# Greasy Centre, Acidic Rim: Fitting a Binder to a Response Regulator Domain

Some protein surfaces ask for two kinds of chemistry at once. This one offers a patch of oily side chains that a binder can cover, but acidic residues stand around it, and a glycine and an alanine leave shallow ground along one edge. A binder has to bury enough greasy surface to hold on while giving the charged rim something it can tolerate.

The target is a response regulatory domain-containing protein from a Verrucomicrobiota bacterium. Such domains typically act as switches, controlled by phosphorylation of an aspartate.

Target sequence: MQVLNSSLNHREESGAQASPLGVSADHSVWLLDDDASMLKALGRLLVSAGFNVEKFNHPGAFLARLRQVKCRVAVLDVWMPDMNGLEVQAFLGEVSPKTRIIFISGRDEPSVRQTALDAGAFGFLAKPFEDEVLIQSVRQALDGHSRISKTA

The binder is a small helical protein of 94 residues.

Starting design: SLFEAFFGFSFEELEELIEAIEDNPDERAEFEEELEKARGQSTEELREEFNKLVEELKAARASGDEKRMKKARRRFARFFLVYIEVEAEREAQQ

Co-folded model of the target and the binder:
């Protein structure tokens, strides 16, 4: 059921052949982290929990992909050297405002956390966090529930 | 907007730049030259250029000089487009 990975940004070609959107888009999660080991570990975790995962090692590739495919849930590392996660959030607010964002941060600075949440982030997880907390946050973001009121 | 707070220009200004590149052969040629230069740069070199443009944008904003600010915003927005394109190309060539 989760095999239609190319039809998320499906344009109506003449109205008669549109594929249903709800297969890969409903369970697809985009990960953005410049640390390849973390990206691999988090990707495996989320796949094992039943999500389709697209992984991005650079913000540019992430943003370029948005021109082709709709992102419903994004898990973003905050601290990246070229463009930090908050800057990616700002871009998403313009080009994909319905994307739900869960931040992961190795440095839990209250002002950064507050800025992200005030801008509409769905969640903010300071490392270290339990695997189940991330899984539940992603599941809730895909299901359309309200923002997670408390994370640790 | 949050975009304008972080980047110092509106998203509409970025869209206008894209349209100019698409519609104006001179603008397109300049963009292609910048793109080719960036393709030859390492990730570290691109980061250094990004940081220089951010610092100039901050300095221009602090100066209150409208002409300097306009130039800084355009240079930053243009480099941002180049950066996104190069990174998309590198991702596709894995």
């Amino acid at each position: 059921m989760q095999v239609l990975n190319s039809s998320l940004n499906h344009r109506e070609e003449s109205g008669a052949q549109a594929s249903p959107l709800g297969v890969s888009a409903d369970h697809s999660v985009w990960l953005l982290d410049d640390d390849a080991s973390m990206l691999k570990a988090l990707g495996r975790l989320l796949v094992s929990a039943g999500f389709n995962v697209e992984k991005f090692n650079h913000p540019g590739a992430f943003l370029a992909r948005l021109r082709q495919v709709k992102c419903r849930v994004a898990v973003l590392d905050v601290w990246m050297p070229d463009m930090n996660g908050l800057e990616v959030q700002a871009f998403l607010g313009e080009v994909s405002p319905k994307t739900r964002i869960i931040f992961i941060s190795g440095r839990d600075e209250p002002s950064v956390r507050q800025t992200a949440l005030d801008a509409g982030a769905f969640g903010f997880l300071a490392k270290p966090f339990e695997d189940e907390v991330l899984i539940q946050s992603v599941r809730q973001a895909l299901d359309g529930h309200s923002r997670i009121s408390k994370t640790a | 907007s949050l975009f304008e707070a972080f980047f110092g220009f509106s998203f509409e200004e970025l869209e206008e730049l894209i349209e100019a590149i698409e519609d104006n052969p001179d603008e397109r040629a300049e963009f292609e030259e910048e793109l080719e230069k960036a393709r030859g740069q390492s990730t570290e070199e691109l980061r250094e250029e990004f940081n220089k443009l951010v610092e100039e944008l901050k300095a221009a904003r602090a100066s209150g000089d409208e002409k300097r600010m306009k130039k800084a915003r355009r240079r930053f927005a243009r480099f941002f487009l180049v950066y996104i394109e190069v990174e998309a190309e590198r991702e596709a060539q894995q």

Everything below is computed, not measured: the structures are models, and each change in binding reflects how a structure prediction model scored that variant's interface.

In the starting model, the binder's helix 1 lies along target residues Leu86 to Glu94, using Leu2, Phe3, Phe6 and Phe7. Phe11, on helix 2, reaches Glu94 and Val95. Helix 5 covers the other side: Phe80 meets the target's Leu63, Met83 and Phe91, Ile84 sits against Leu63 and Ala64, and Tyr83 rests on Gly60.

## Helices 1 and 5 across the oily patch

The first candidate combined three binder replacements: Phe6→Val, Phe80→Tyr and Tyr83→Asn. Phe6 had touched the target's Leu86 and Glu87, Phe80 its Leu63, Met83 and Phe91, and Tyr83 its Gly60. The candidate came out level with the starting design as a predicted binder, so the starting design remained the working design. Val6 now met Glu87 and Ala90, Tyr80 kept only Met83, and Asn83 had no lasting contact. The binder also shifted, bringing Phe11 and Leu14 onto Phe91 and Ile84 onto Gly60, which may have offset the losses.

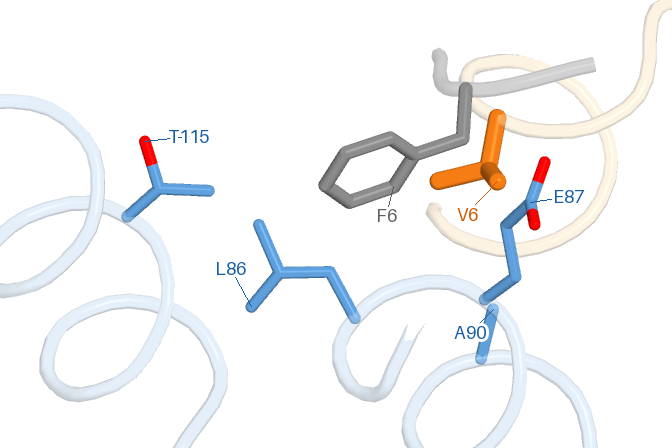
Phe6→Val on the binder, with the old side chain in gray, the new one in orange, and target residues Leu86, Glu87, Ala90 and Thr115 in blue. Only one of the repeated predictions is pictured each time, with dashes for its possible hydrogen bonds; some don't hold up in repeat predictions, and the text doesn't count them.

Next came Phe11→Arg with Ile84→Phe. In the working design, Phe11 lay against Glu94 and Val95, and Ile84 against Leu63 and Ala64. This pair was a far poorer predicted binder and was dropped. The model could not place it dependably, so its new contacts can't be read. Arginine might have been expected to suit Glu94, but it also gives up a greasy ring; the two replacements can't be separated.

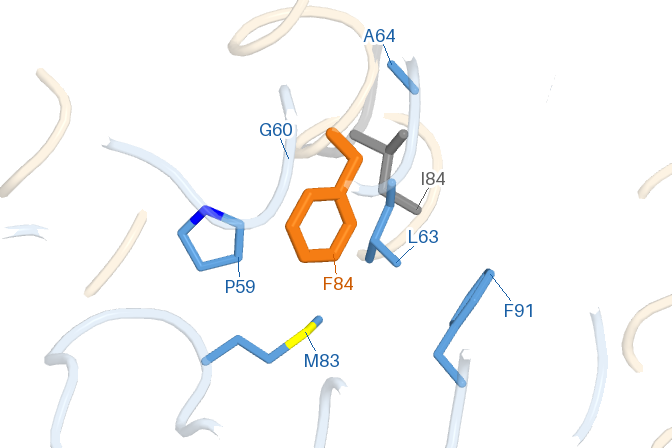
Ile84→Phe laid onto the earlier design's pose, near target residues Leu63, Ala64 and Phe91.

Another candidate carried Phe3→Val and Phe50→Met. Phe3 had covered Ala90, Phe91 and Glu94, while Phe50, on helix 4, only grazed Asp82. Again the prediction was far poorer, and the working design stood. With no reliable placement, the likeliest inference is that valine is too small to replace Phe3's broad ring, though Met50 may share the blame.

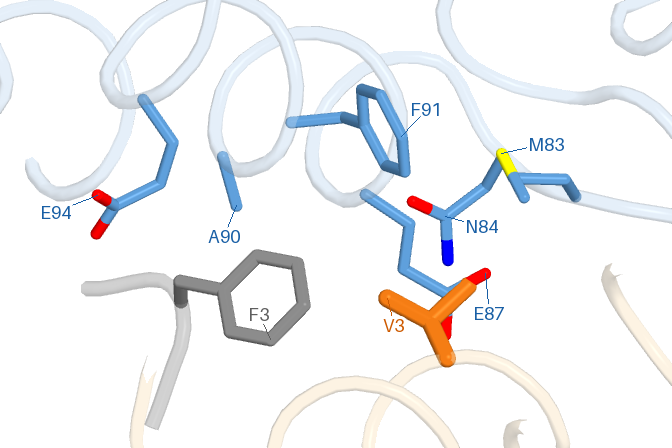
Phe3→Val laid onto the earlier design's pose, near target residues Ala90, Phe91 and Glu94.

Three replacements followed together: Phe7→Leu, Phe11→Tyr and Ile84→Leu. Phe7 had rested on Glu87; Phe11 and Ile84 held the contacts already described. All three are fairly conservative swaps, yet the candidate was a much weaker predicted binder, and it was not kept. Its placement was uncertain too, and nothing in the contacts shows which change mattered.

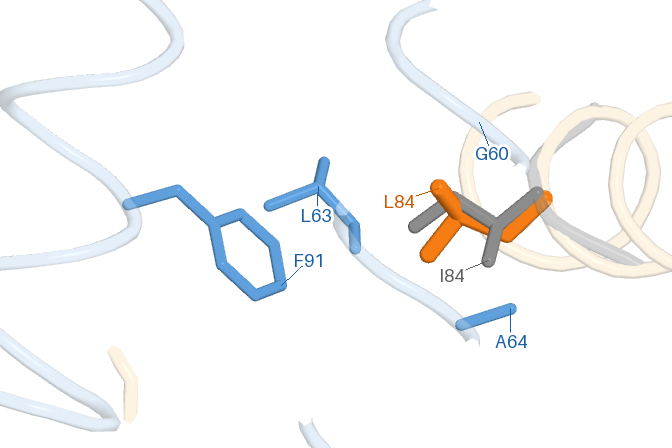
Ile84→Leu laid onto the earlier design's pose, near target residues Gly60, Leu63 and Ala64.

Tyr83→Asn was then tried alone, taking away the ring that sat on Gly60. On its own it was a far poorer predicted binder, and the working design was unchanged. Asparagine is smaller and lacks the aromatic surface, a plausible cause. Why the same replacement was tolerated in the first candidate, alongside two others, the contacts don't explain.

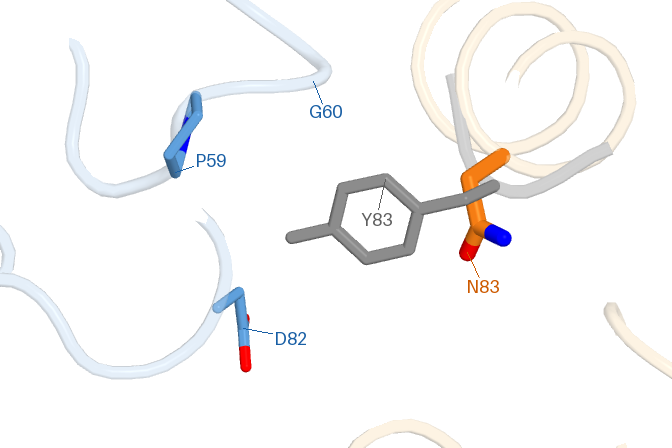
Tyr83→Asn laid onto the earlier design's pose, near target residues Pro59, Gly60 and Asp82.

## Helix 4 beside Asp82

Thr43→Arg put a long, positively charged side chain at a helix 4 position that had made no lasting contact with the target. The predicted binding was essentially unchanged, so the working design stayed in place. Arg43 did find partners, with a salt bridge to Asp82 and a hydrogen bond to His58. One possible reading is that contacts at the exposed rim add little when the charges must give up water to form them.

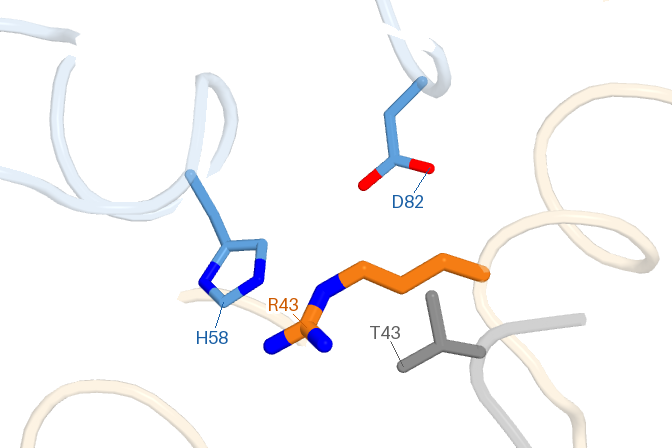
Thr43→Arg on helix 4, with target residues His58 and Asp82.

## Helix 5 on the glycine edge

Tyr83→Asp and Glu87→Lys changed two binder residues that both rested on the target's Gly60. Together they made a poorer predicted binder, and they were set aside. The model was unsure of the new contacts. An aspartate at position 83 would place a negative charge near the target's Asp82, which may have hurt, but Lys87 came along with it.

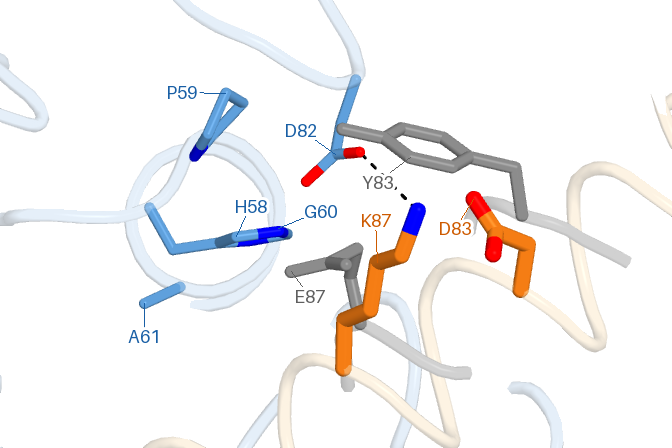
Tyr83→Asp and Glu87→Lys on helix 5, with target residues Gly60, Ala61 and Asp82.

## Helix 1 over Leu86 and Ala90

Phe6→Gln, a single replacement, exchanged an aromatic ring on Leu86 and Glu87 for a polar side chain. It was a better predicted binder and became the working design. Gln6 touched Glu87 and Ala90, the binder shifted, and Ile84 let go of Leu63. Probably a polar group suits a place beside charged Glu87 better than a ring does.

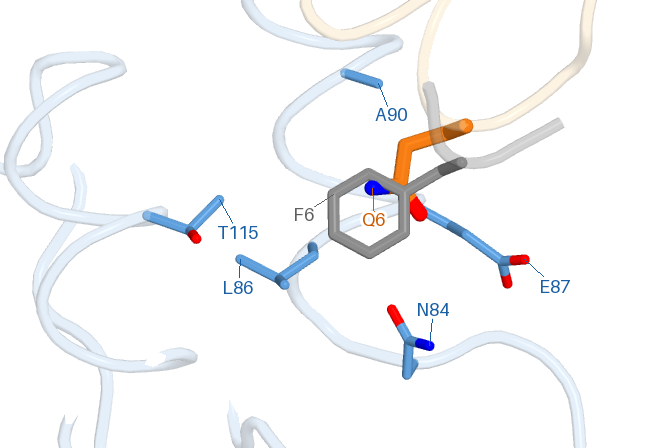
Phe6→Gln on helix 1, with target residues Leu86, Glu87 and Ala90.

On that design, Leu2→Met, Leu46→Val and Glu85→Gln were combined. Leu2 had covered Gln89 and Ala90; neither Leu46 nor Glu85 had a lasting contact in this model. The trio was a better predicted binder and was carried forward. Met2 kept both neighbours and added Leu86 and Ala119, as a longer, flexible side chain might. Leu14 also reached Phe91, and Glu91 gained Asn57 and a hydrogen bond to the backbone of His58. The gain belongs to the set, not to any one member.

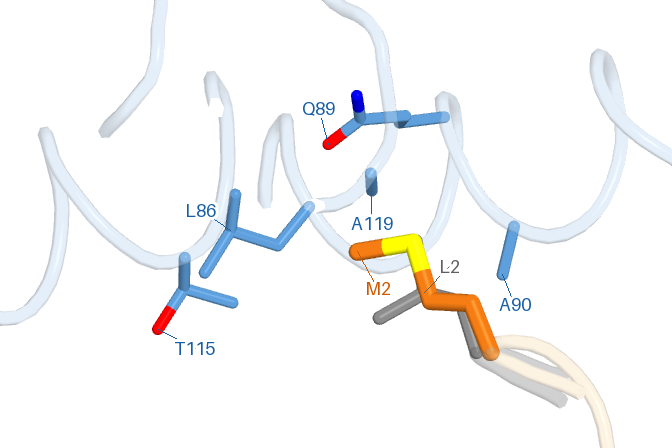
Leu2→Met on helix 1, with target residues Leu86, Gln89, Ala90 and Ala119.

Phe7→Leu now returned by itself. Phe7 was touching both Glu87 and Phe91. The result was a far poorer predicted binder, and phenylalanine stayed. Leu7 held Phe91 but lost Glu87, and as the binder shifted, Gln6 came off Ala90 and Leu14 off Phe91. The smaller, non-aromatic side chain probably fills this place less well.

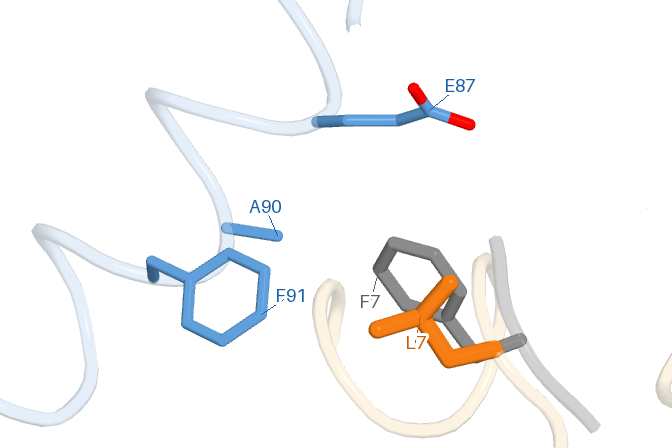
Phe7→Leu on helix 1, with target residues Glu87, Ala90 and Phe91.

## Helix 5 at Gly60 and Asp82

Lys67→Ala, at a binder position away from the target, was paired with Tyr83→Trp. Tyr83 was by now touching Gly60 and Asp82, with a hydrogen bond to the latter. The pair proved a far weaker predicted binder and went no further. Trp83 touched more of the target, adding Pro59 and Met83, but the hydrogen bond to Asp82 was gone. That loss, or tryptophan's bulk, may be the cause, though Lys67→Ala can't be excluded.

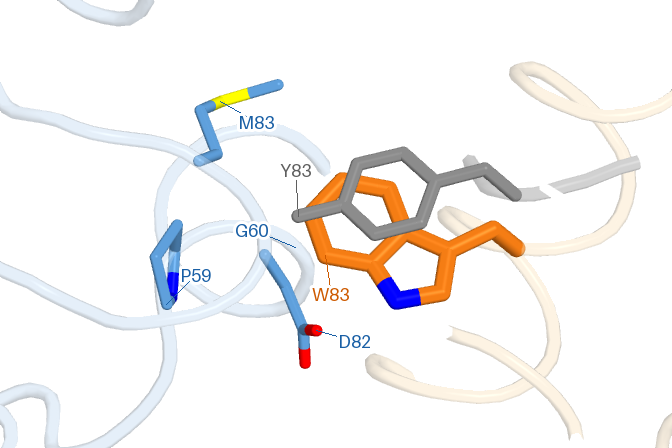
Tyr83→Trp on helix 5, with target residues Pro59, Gly60, Asp82 and Met83.

## Helix 4 along Pro81 and Asp82

Glu22→Gln and Arg47→Tyr came next. Glu22 formed a salt bridge with the target's Arg67, and Arg47 lay against Pro81 and Asp82. Predicted binding fell sharply, and the working design held. The placement was unreliable, but both replacements removed a charge that faced an opposite one.

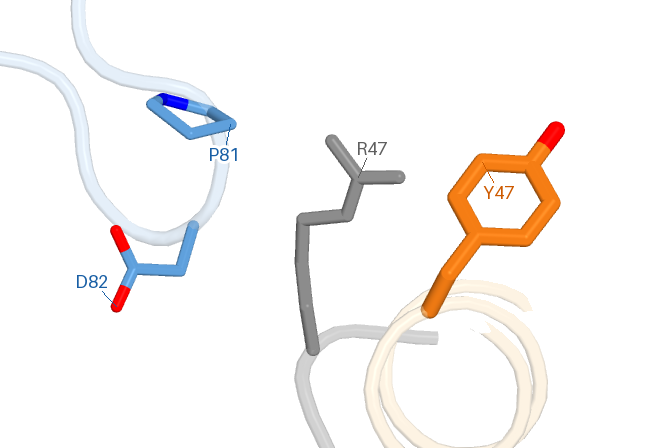
Arg47→Tyr laid onto the earlier design's pose, near target residues Pro81 and Asp82.

Phe11→His was then joined to Arg47→Glu. Phe11 was covering Phe91, Glu94 and Val95, with Arg47 still on Pro81 and Asp82. This was another far poorer predicted binder, and it was discarded. No dependable contacts emerged, though a glutamate facing Asp82 would be expected to repel it, and histidine is less greasy than phenylalanine.

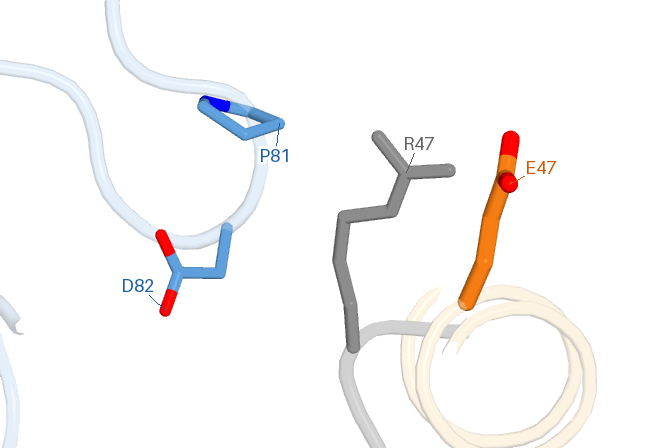
Arg47→Glu laid onto the earlier design's pose, near target residues Pro81 and Asp82.

Arg47→Leu was grouped with Phe50→Tyr and Gln94→Asn. Phe50 sat on Met83, while Gln94 only brushed Asn57 and His58. The trio was much the poorer predicted binder, so nothing was carried over. Its contacts were uncertain as well. Leucine cannot offer Asp82 a positive charge, which is a reasonable suspicion but not an isolated cause.

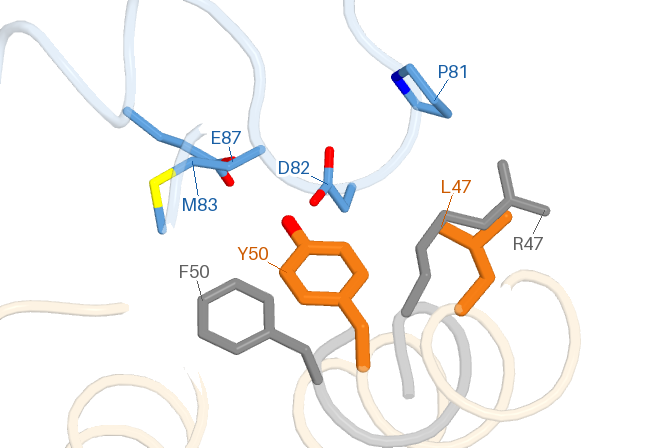
Arg47→Leu and Phe50→Tyr laid onto the earlier design's pose, near target residues Pro81, Asp82 and Met83.

## Helix 5 around Ala61

Glu87→Ala and Glu91→Gln removed two negative charges from the binder. Glu87 had touched His58, Gly60 and Ala61, with a hydrogen bond to the backbone of Gly60, but its charge lay close to the target's Asp82. Glu91 had touched Phe56, Asn57 and Ala61 and hydrogen-bonded around Asn57 and His58. The pair was a better predicted binder and became the working design. Ala87 kept all three neighbours, Gln91 kept Phe56 and Ala61 and hydrogen-bonded to the backbone of Lys55, and Tyr83 reached His58. Relief of the repulsion near Asp82 is a likely contributor.

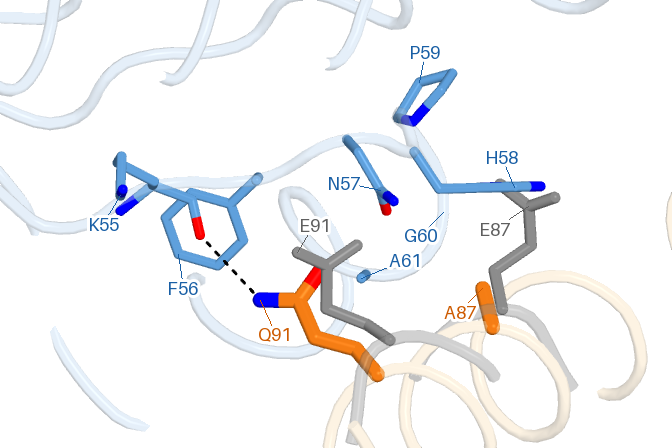
Glu87→Ala and Glu91→Gln on helix 5, with target residues Lys55, Phe56, His58, Gly60 and Ala61.

## Helix 4 at Met83

Phe50→Tyr appeared again, now with Asn51→Ile and Val54→His. Phe50 touched Met83, Asn51 touched Asp82 and hydrogen-bonded to the backbone of Pro81, and Val54 just skimmed Glu87. The set was a better predicted binder and was adopted. Tyr50 met Asp82 as well as Met83, Ile51 lay against Pro81 and Asp82, and His54 still only skimmed Glu87. Phe7 and Phe80 gained Met83, while Phe7 and Phe11 gave up Phe91. Extra greasy contact from Ile51 may have helped, but the three were never separated.

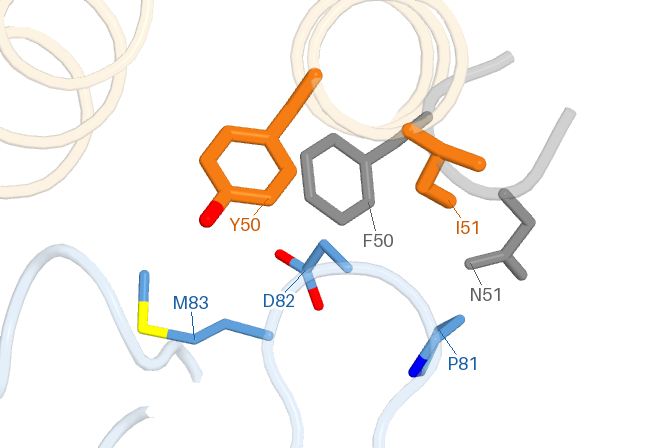
Phe50→Tyr and Asn51→Ile on helix 4, with target residues Pro81, Asp82 and Met83.

That last set completed the overall best design, a far better predicted binder than the starting one.

Final design: SMFEAQFGFSFEELEELIEAIEDNPDERAEFEEELEKARGQSTEEVREEYIKLHEELKAARASGDEKRMKKARRRFARFFLVYIQVAAERQAQQ

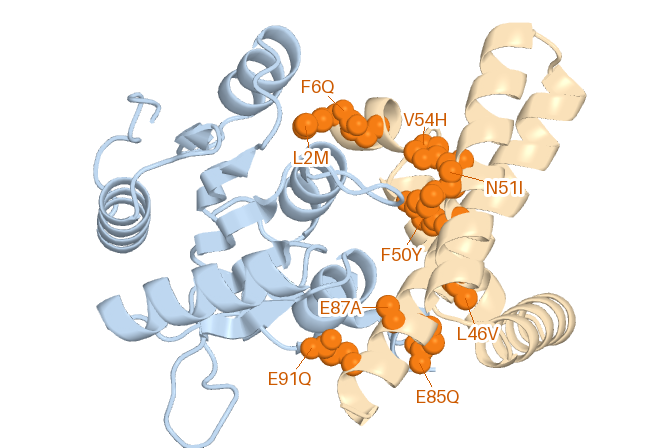
The whole final complex, with the target in pale blue, the binder in pale orange, and side chains that differ from the start as orange spheres.

## What this target wants from a binder

The predictions favor an aromatic, greasy core. Phe7 has the clearest support, since leucine alone was much worse. Phe3, Phe11 and Ile84 also look worth keeping, although their replacements were only tested in company. Phe80 spans Leu63, Met83 and Phe91 in the final model, and its one replacement, by tyrosine, came in a set that changed little.

At the edge, Tyr83 is favored over Gly60 and Asp82: asparagine alone was far worse, and neither aspartate nor tryptophan did well in combination. Position 6 favors polar glutamine over phenylalanine, beside Glu87. Methionine at position 2 fits the Leu86 to Ala90 stretch, with less certainty.

Near Asp82, the predictions favor keeping Arg47, which forms a salt bridge there in the final model, and avoiding added negative charge. More positive charge is not automatically better, as Arg43 showed. Small Ala87 and neutral Gln91 suit the shallow ground around Gly60 and Ala61, while Tyr50 and Ile51 suit Met83 and Pro81; each pair is supported only as part of a set.